# Side-chain substitutions in a minibinder against a bacterial NYN domain protein

The target, a bacterial NYN domain-containing protein or one domain of it, had the sequence: MPKIAIFVDVQNIYYTTKQAYAKQFNYRNFWQYVNYQGDIVIANAYAIHKGDDGQHKFQSALKHIGFNVKLKPYIQRSDGSAKGDWDVGITIDVLEAAQQVDKVILLSGDGDFDLLLQKVRDAYQVQTQVYGVPSLTANSLIDAADEFTPILQDMLF

The starting design was a helical minibinder of 67 residues: MTKEEAEELLSEILDEFFDAGLWMDEGVYIWIGLMMMLMWAEDEEEEREAIREIEEWVRRERRRLRQ

Here is the predicted structure of the unmutated complex.
């Protein structure tokens, strides 16, 4: 069984599936499908939180699926807009995991990960796969991955 | 209800799921989705929609769990 590492850009997947389909990604079905394909040895979910009250329960629920959950506080800008991102954190974790696994699965459409996937594939001979909403996944990311799996209606609820 | 009340309702029903040994139930995954809607609502309209969906869903789930 191949060793698999999963990295979920939760915010990207949430907003892209909402924008394209008005639905949410079914992490239960995804986990079952990947677990049938190989041995999941790393599974990280990266998320942003706005308050403290719900985050313990949110982490607990995701841990029951099998994810190690990483949370960053939500940063509100002075103009009322808000931003948070995990790009650097995901990149570091993927580079470390690539030394230990046969396959890396990234759930994100963010093109900023294109060079990461090129590096992982070239440096470690690891199979790379991206899940992303097709219309909202950067072409450079699709091209950098060994496999692109479009997120479609049957993966949503 | 308020956002804080909706968060409390979600917390309560998650405890009910886990106390019943139902951590693999489909309802837990729906719970995750509802929590995301509440946490990442972008304006008041989205927040109200999330709150309405939480209230309706929890009501249905509590009826289901009573069996």
């Amino acid at each position: 069984m191949p060793k698999i590492a999963i990295f979920v850009d939760v915010q990207n997947i949430y907003y892209t599936t909402k924008q394209a389909y008005a639905k949410q990604f079914n992490y239960r079905n995804f986990w079952q499908y990947v677990n049938y394909q190989g041995d999941i040895v790393i599974a990280n979910a990266y998320a942003i939180h706005k308050g403290d009250d719900g985050q313990h329960k949110f982490q607990s629920a995701l841990k029951h699926i099998g994810f190690n959950v990483k949370l960053k506080p939500y940063i509100q800008r002075s103009d009322g807009s808000a931003k948070g991102d995990w790009d650097v954190g995901i990149t570091i974790d993927v580079l470390e995991a690539a030394q230990q696994v046969d396959k890396v699965i990234l759930l994100s459409g963010d093109g900023d990960f294109d060079l990461l996937l090129q590096k992982v594939r070239d440096a470690y001979q690891v199979q790379t796969q991206v899940y992303g909403v097709p219309s909202l996944t950067a072409n450079s990311l699709i091209d950098a991955a060994d496999e692109f799996t479009p997120i479609l209606q049957d993966m949503l609820f | 209800m308020t956002k804080e009340e909706a968060e409390e309702l979600l917390s309560e029903i998650l405890d009910e799921f886990f106390d019943a040994g139902l951590w693999m139930d489909e309802g837990v995954y729906i719970w995750i989705g509802l929590m995301m809607m509440l946490m990442w609502a972008e304006d008041e309209e989205e927040e109200r929609e999330a709150i309405r969906e939480i209230e309706e869903w929890v009501r249905r789930e509590r009826r289901r769990l009573r069996q």

The site combined a largely nonpolar surface (target Val10, Tyr14, Phe58, Ala61, Leu62 and Ile65) with charged neighbors (target Lys18, Arg28, Asp52, Asp53 and Lys57). The binder's second helix covered the nonpolar surface, while its first lay along target Lys57 and His64. All structures, and all judgments of whether binding rose, fell or held, were computed rather than measured. Each mutant was made from the working design, the best binder so far, and compared with it.

1. Met37Gln changed a residue of the second helix that only grazed target Tyr14 and Gln24. The predicted change in binding was an increase. The new amide formed a hydrogen bond to target Gln24, suggesting that a polar side chain suited this spot better than a loosely packed methionine. The mutant became the working design.

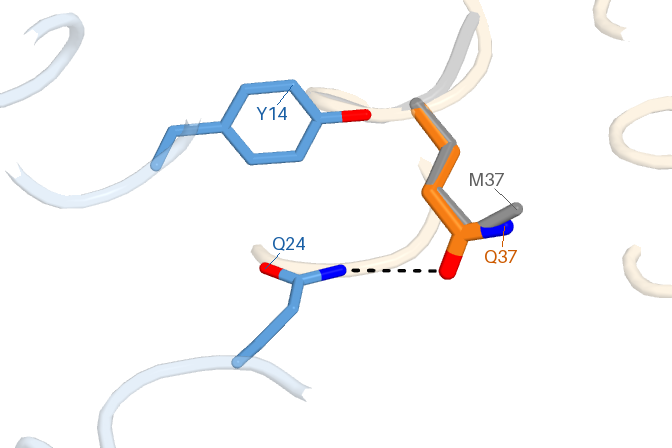
Met37Gln beside target Tyr14 and Gln24, with the old side chain in gray, the new one in orange and target residues in blue. In every panel, a dashed line is a polar contact in that particular model; a bond that most other predictions lack is treated as absent in the text.

2. Glu7Asp + Trp23Tyr altered a first-helix glutamate with no persistent target contact and a loop tryptophan resting on target His64. The modelled interaction lost much of its strength. Tyr23 still met His64, but Asp7, although hydrogen-bonded to the target Gly54 backbone, pressed against the like charge of target Asp53. Binder Glu26 also lost its salt bridge to target Arg28. Repulsion may have contributed, but neither substitution was tested alone.

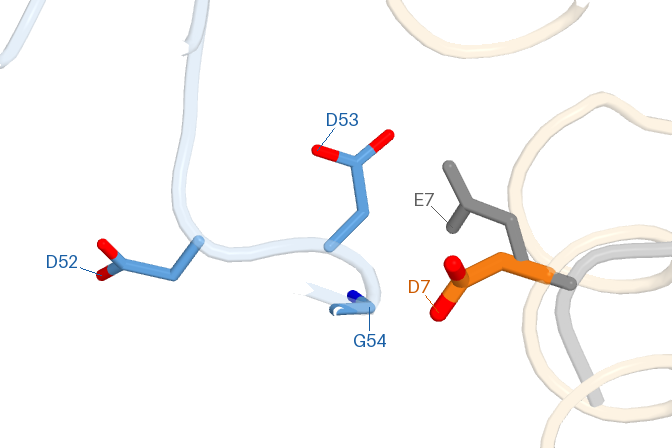
Glu7Asp with target Asp52, Asp53 and Gly54.

3. Met36Phe replaced a second-helix residue packed against target Tyr14 and Phe58. Predicted recognition of the target was far poorer, and the mutant could not be placed on it reliably. A rigid ring may not have fitted where flexible methionine did, though no dependable structure was available to show this.

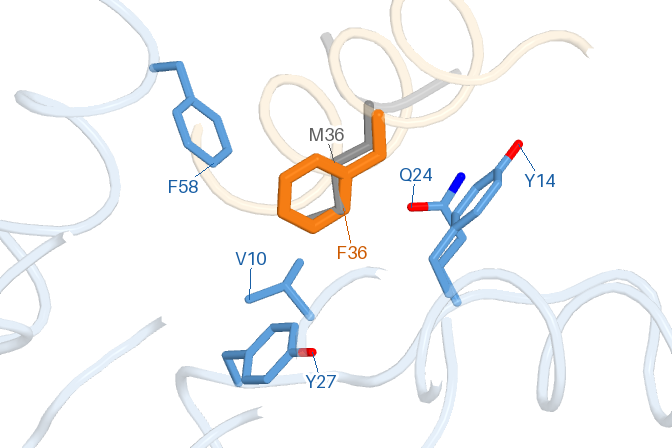
Met36Phe among target Val10, Tyr14, Tyr27 and Phe58.

4. Gln37Arg exchanged the amide that bonded to target Gln24 for a longer, charged group. The prediction amounted to a neutral change. Arg37 only brushed target Tyr14 and Gln24, so polarity may have mattered more here than that particular hydrogen bond. Gln37 was retained.

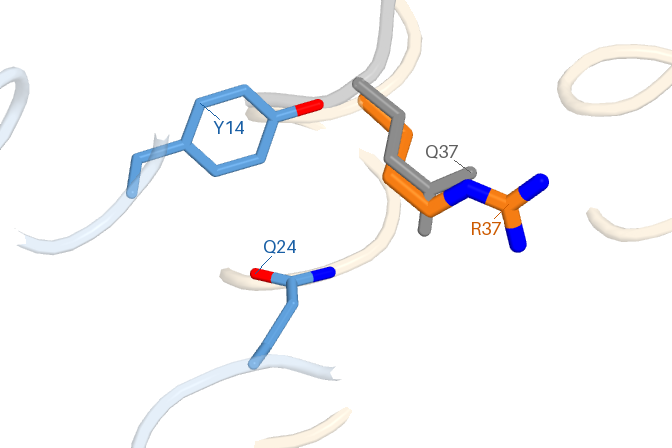
Gln37Arg near target Tyr14 and Gln24.

5. Tyr29Trp enlarged a second-helix ring lying against target Tyr27, Arg28 and Ile65. The substitution lowered predicted affinity sharply. Trp29 touched the same three residues, so the contacts did not explain the loss; the larger ring may simply have been harder to accommodate.

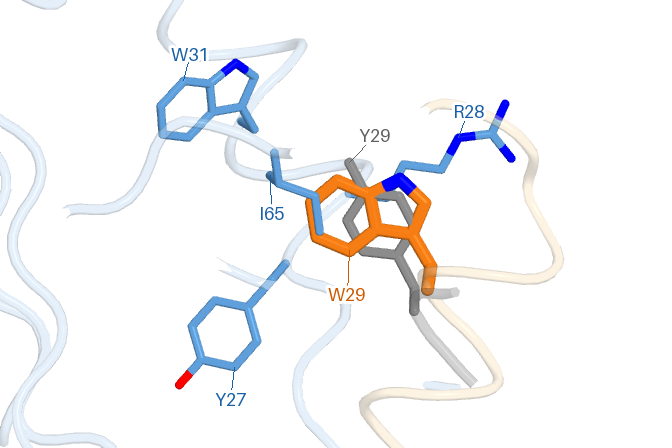
Tyr29Trp with target Tyr27, Arg28 and Ile65.

6. Glu7Tyr placed an aromatic ring where the glutamate had found no lasting partner. Computed binding increased. Tyr7 lay against the target loop of Asp52, Asp53 and Gly54, and binder Met39 also reached Asp52, although binder Trp40 lost a hydrogen bond to the target Ile48 backbone. An uncharged ring could plausibly cover this acidic loop without being repelled. The mutant became the working design.

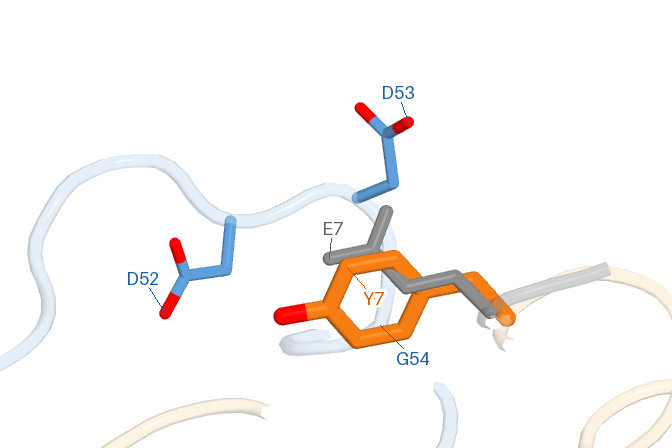
Glu7Tyr at target Asp52, Asp53 and Gly54.

7. Tyr7Lys traded the ring on target Asp52, Asp53 and Gly54 for a positive charge. The predicted interaction lost strength against the working design. Lys7 scarcely reached the two aspartates, and binder Met39 left Asp52. Opposite charge was apparently no replacement for close packing.

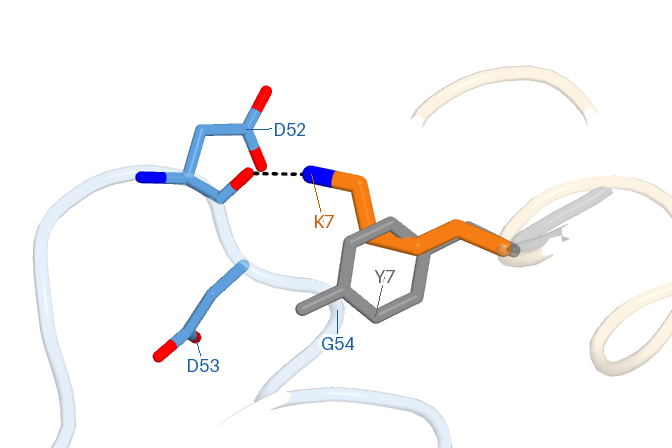
Tyr7Lys near target Asp52, Asp53 and Gly54.

8. Tyr7Phe removed only the hydroxyl from the ring on that target loop. Modelled recognition was about equal to that of the working design. Phe7 kept target Asp53 and Gly54, though both it and binder Met39 were out of contact with Asp52. The ring thus seemed to supply most of the benefit. Tyr7 remained.

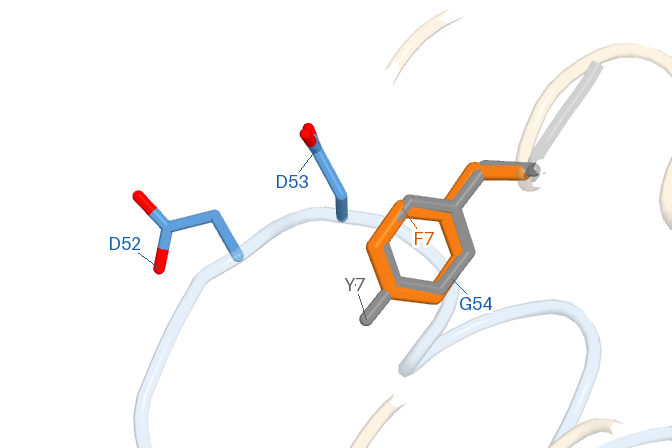
Tyr7Phe against target Asp52, Asp53 and Gly54.

9. Tyr7Ala + Glu46Asp removed the same ring and shortened a third-helix residue that formed a salt bridge with target Lys18. The computed result was a large setback. Asp46 preserved the bridge, whereas Ala7 made no consistent contact. Lost packing on the loop was the likelier cause, although the pair did not isolate it.

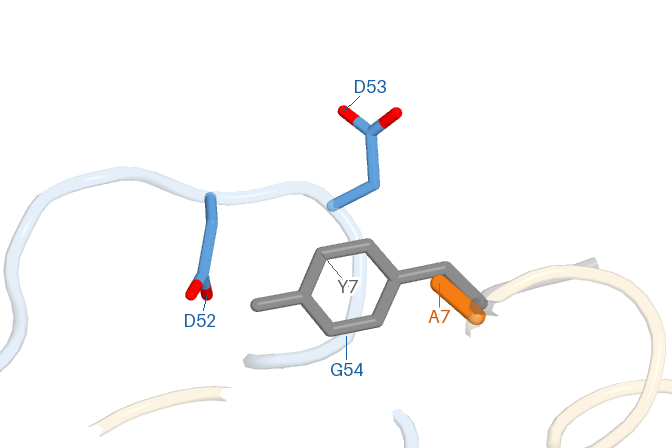
Tyr7Ala with target Asp52, Asp53 and Gly54.

10. Tyr7Ser + Val28Trp shrank the residue on the acidic loop and enlarged a second-helix valine that just reached target Ile65. Together they greatly lowered predicted affinity. Ser7 hardly met the loop. Trp28 packed on target Ala61 and His64, but binder Leu14 lost Ala61, and binder Tyr29 moved from target Tyr27 and Ile65 to Asn26 and Phe157. Either the missing ring or the added bulk could have been responsible.

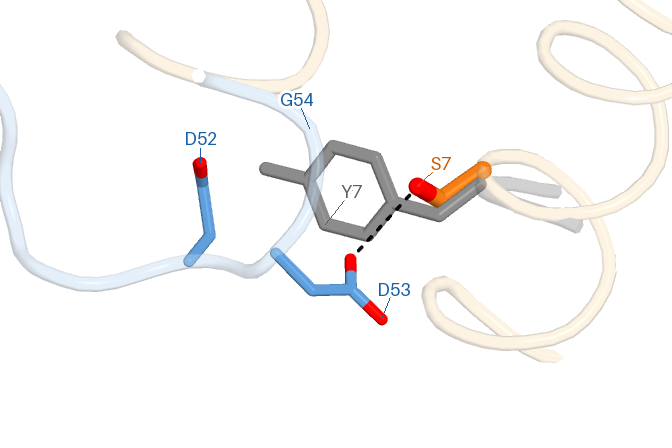
Tyr7Ser near target Asp52, Asp53 and Gly54.

11. Tyr29Met put a flexible chain in place of the ring on target Tyr27, Arg28 and Ile65. Predicted binding showed essentially no change. Met29 settled on target Asn26 and Phe157 instead. Target Arg28 lost its salt bridge with binder Glu26 but gained backbone hydrogen bonds with binder Met24 and Asp25. The two arrangements appeared comparable, and Tyr29 stayed.

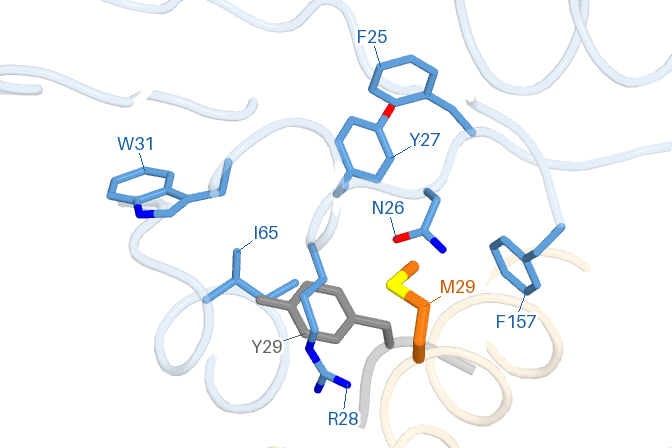
Tyr29Met among target Asn26, Tyr27, Arg28, Ile65 and Phe157.

12. Tyr29Glu replaced that same ring on target Tyr27, Arg28 and Ile65 with an acid. The interaction was computed to weaken. Glu29 touched target Asn26, Arg28 and Phe157 and hydrogen-bonded to the backbone of target Tyr27 and Arg28, while the salt bridge from binder Glu26 disappeared. The new bonds may not have repaid the cost of drawing a charge out of water into a partly nonpolar site.

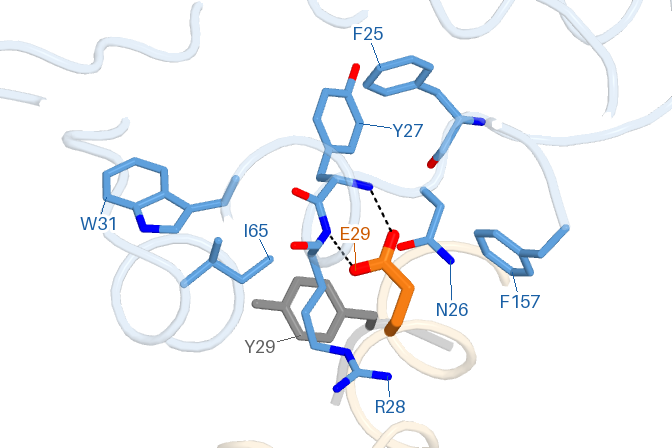
Tyr29Glu among target Asn26, Tyr27, Arg28 and Phe157.

13. Tyr29Leu + Trp40Phe changed both ends of the second helix. Tyr29 had contacted target Tyr27, Arg28 and Ile65, and Trp40 target Val10, Gln11, Tyr14, Ala47 and Phe58. Predicted recognition improved over the working design. Like methionine before it, Leu29 moved to target Asn26 and Phe157, and Arg28 exchanged its salt bridge for backbone hydrogen bonds, now with binder Trp23, Met24 and Asp25. Phe40 gave up Phe58, added packing on target Tyr15, and kept its other contacts, including a backbone hydrogen bond to Tyr15. Smaller nonpolar side chains may have seated the helix better, but the credit could not be divided. Both were carried forward.

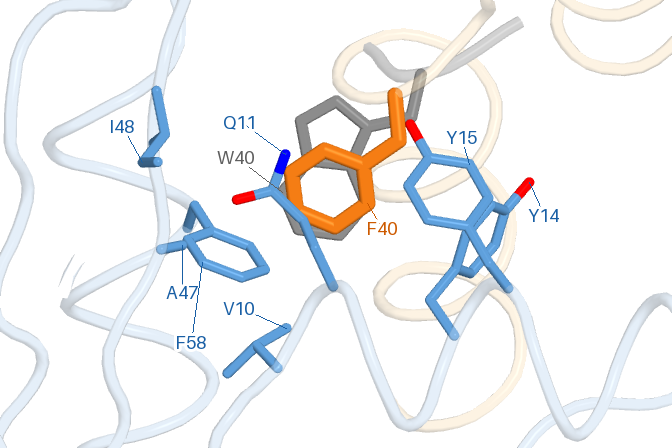
Trp40Phe among target Val10, Gln11, Tyr14, Tyr15, Ala47 and Phe58.

14. Lys3Arg altered a residue near the start of the first helix that had no regular contact with the target. The change was predicted to be neutral. Arg3 formed a salt bridge with target Asp52 but also approached target Lys50, so attraction and repulsion may have cancelled. Lys3 was kept.

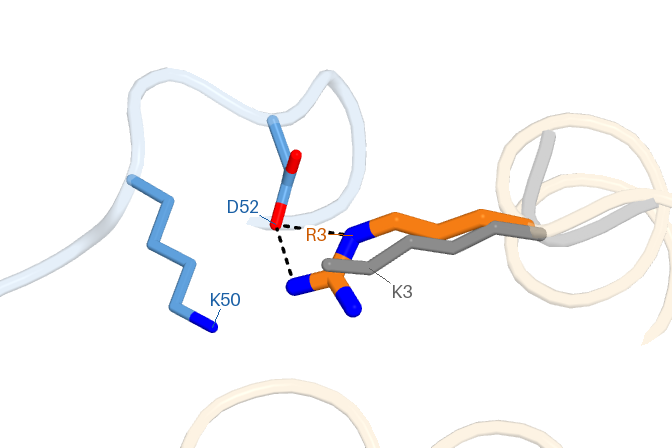
Lys3Arg with target Lys50 and Asp52.

15. Met24Leu + Ala41Tyr changed two loop residues that made backbone hydrogen bonds with target Arg28 and Lys50, respectively. The pair markedly lowered modelled affinity. Both bonds survived, but the binder shifted on the target, separating its Trp23 from Arg28 and its Met36 from target Val10. The bulk of Tyr41 might have caused the movement, but Leu24 could not be excluded.

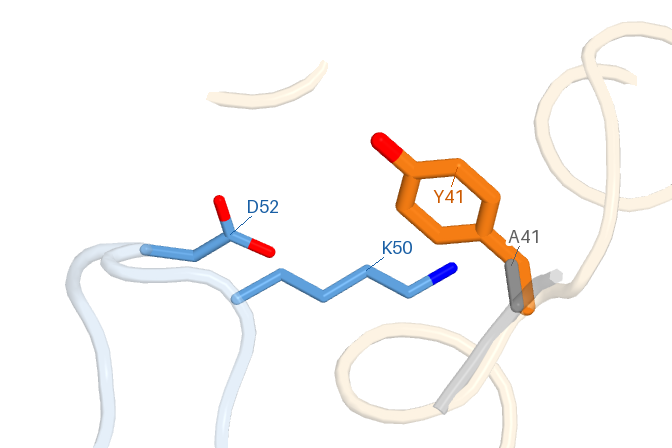
Ala41Tyr near target Lys50 and Asp52.

16. Glu46Lys reversed the charge of the residue paired with target Lys18. No appreciable change in binding was predicted. The salt bridge vanished and Lys46 made only glancing contact with Lys18, suggesting that this peripheral ion pair had contributed little. Glu46 stayed in place.

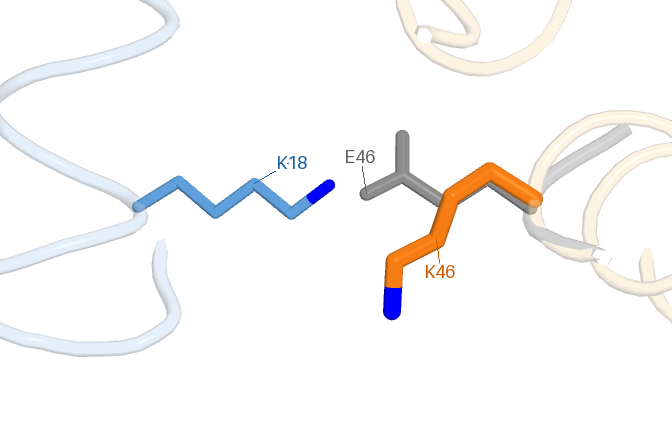
Glu46Lys beside target Lys18.

17. Asp15Asn + Gln37Asn neutralized the first-helix partner of target Lys57 and shortened Gln37, which by then only skimmed target Tyr14 and Gln24. The modelled interaction kept about the strength of the working design. Asn15 replaced the salt bridge with a hydrogen bond, and Asn37 bonded to both Tyr14 and Gln24. Either both changes were mild or their effects offset each other, and neither was adopted.

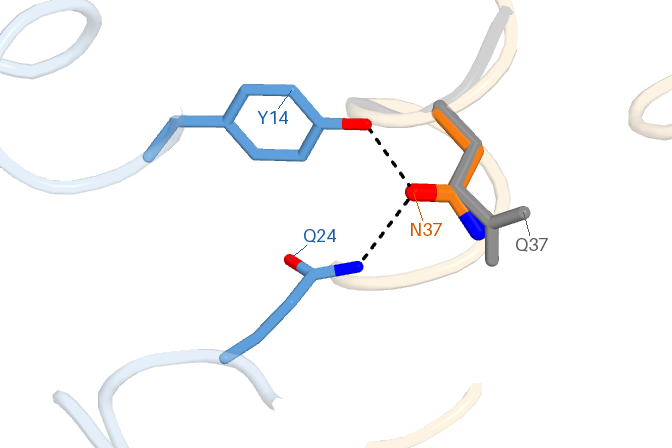
Gln37Asn with target Tyr14 and Gln24.

18. Met39His introduced a polar ring where the second helix packed on target Phe58. Computed recognition was much poorer than in the working design. His39 touched target Phe58 and His49 and hydrogen-bonded to the target Ile48 backbone. However, binder Leu14 and Asp15 lost target Lys57, and binder Trp23 lost target His64. Accommodating the ring seemed to disturb contacts well beyond its own position.

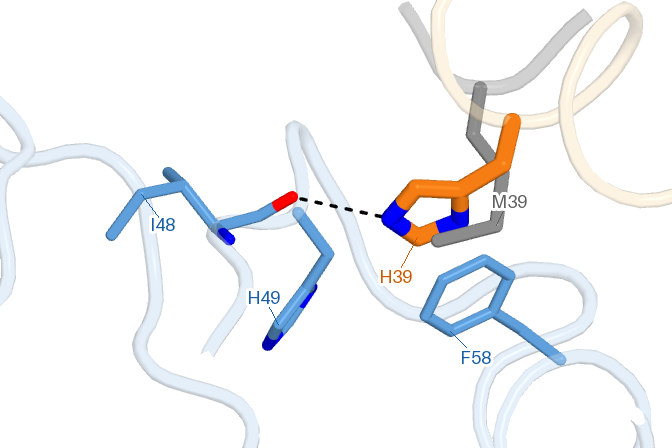
Met39His with target Ile48, His49 and Phe58.

19. Phe40Ile put a branched aliphatic chain in place of the ring lodged among target Val10, Gln11, Tyr14, Tyr15 and Ala47. The prediction was a severe setback, with no trustworthy placement of the binder. Since tryptophan and phenylalanine had both been accommodated, the pocket probably needed a broad, flat ring rather than nonpolar character alone.

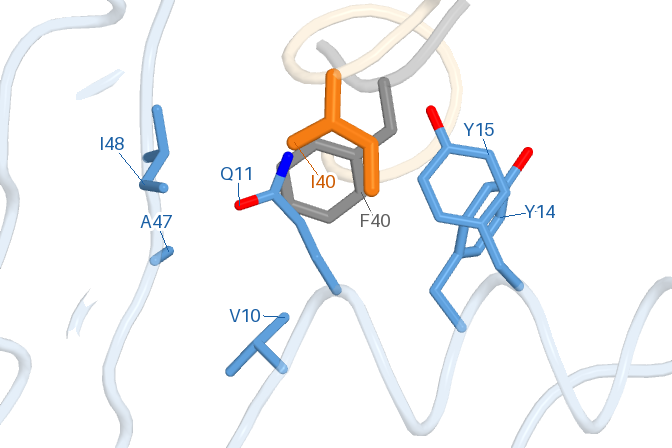
Phe40Ile among target Val10, Gln11, Tyr14, Tyr15 and Ala47.

The best design overall was that of mutant 13, which carried Glu7Tyr + Tyr29Leu + Met37Gln + Trp40Phe. It was predicted to bind far better than the starting design, with a confidently modelled interface in which Tyr7 also hydrogen-bonded to target Asp52. Its sequence was: MTKEEAYELLSEILDEFFDAGLWMDEGVLIWIGLMMQLMFAEDEEEEREAIREIEEWVRRERRRLRQ

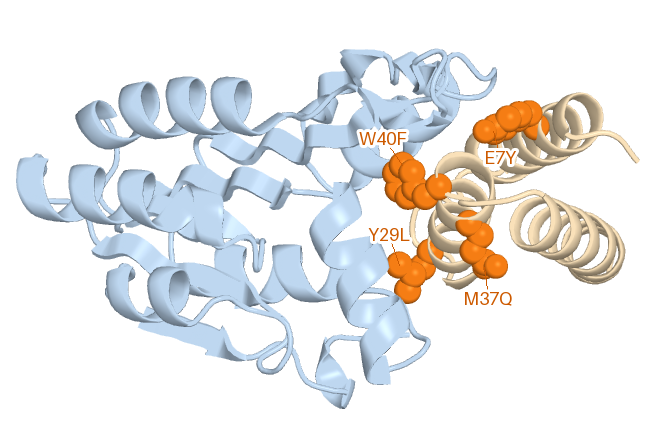
The final complex, with the target in pale blue, the binder in pale orange and side chains that differ from the start as orange spheres.

The predictions favored a closely fitted nonpolar second helix as the core of the interface. Binder Trp31, Ile32 and Met35, which were never varied, covered target Phe58, Ala61 and Leu62. Flexible methionines suited binder positions 36 and 39, and position 40 called for an aromatic ring in the pocket by target Val10, Tyr14 and Tyr15. Around this core, the models preferred tyrosine or phenylalanine at binder position 7 on the acidic target loop, and a polar residue at 37 near target Gln24. Position 29 accepted tyrosine, methionine or leucine, the last tested only alongside Phe40. Individual salt bridges from binder positions 3, 15 and 46 appeared to matter little.

The predictions argued against small or charged residues at binder position 7, tryptophan or glutamate at 29, phenylalanine at 36, histidine at 39 and isoleucine at 40. Added bulk at 28 and 41 was also suspect, though it was tried only in double mutants. On this target, the shape of a side chain and its fit with the surrounding packing generally counted for more than an extra hydrogen bond or opposite charge.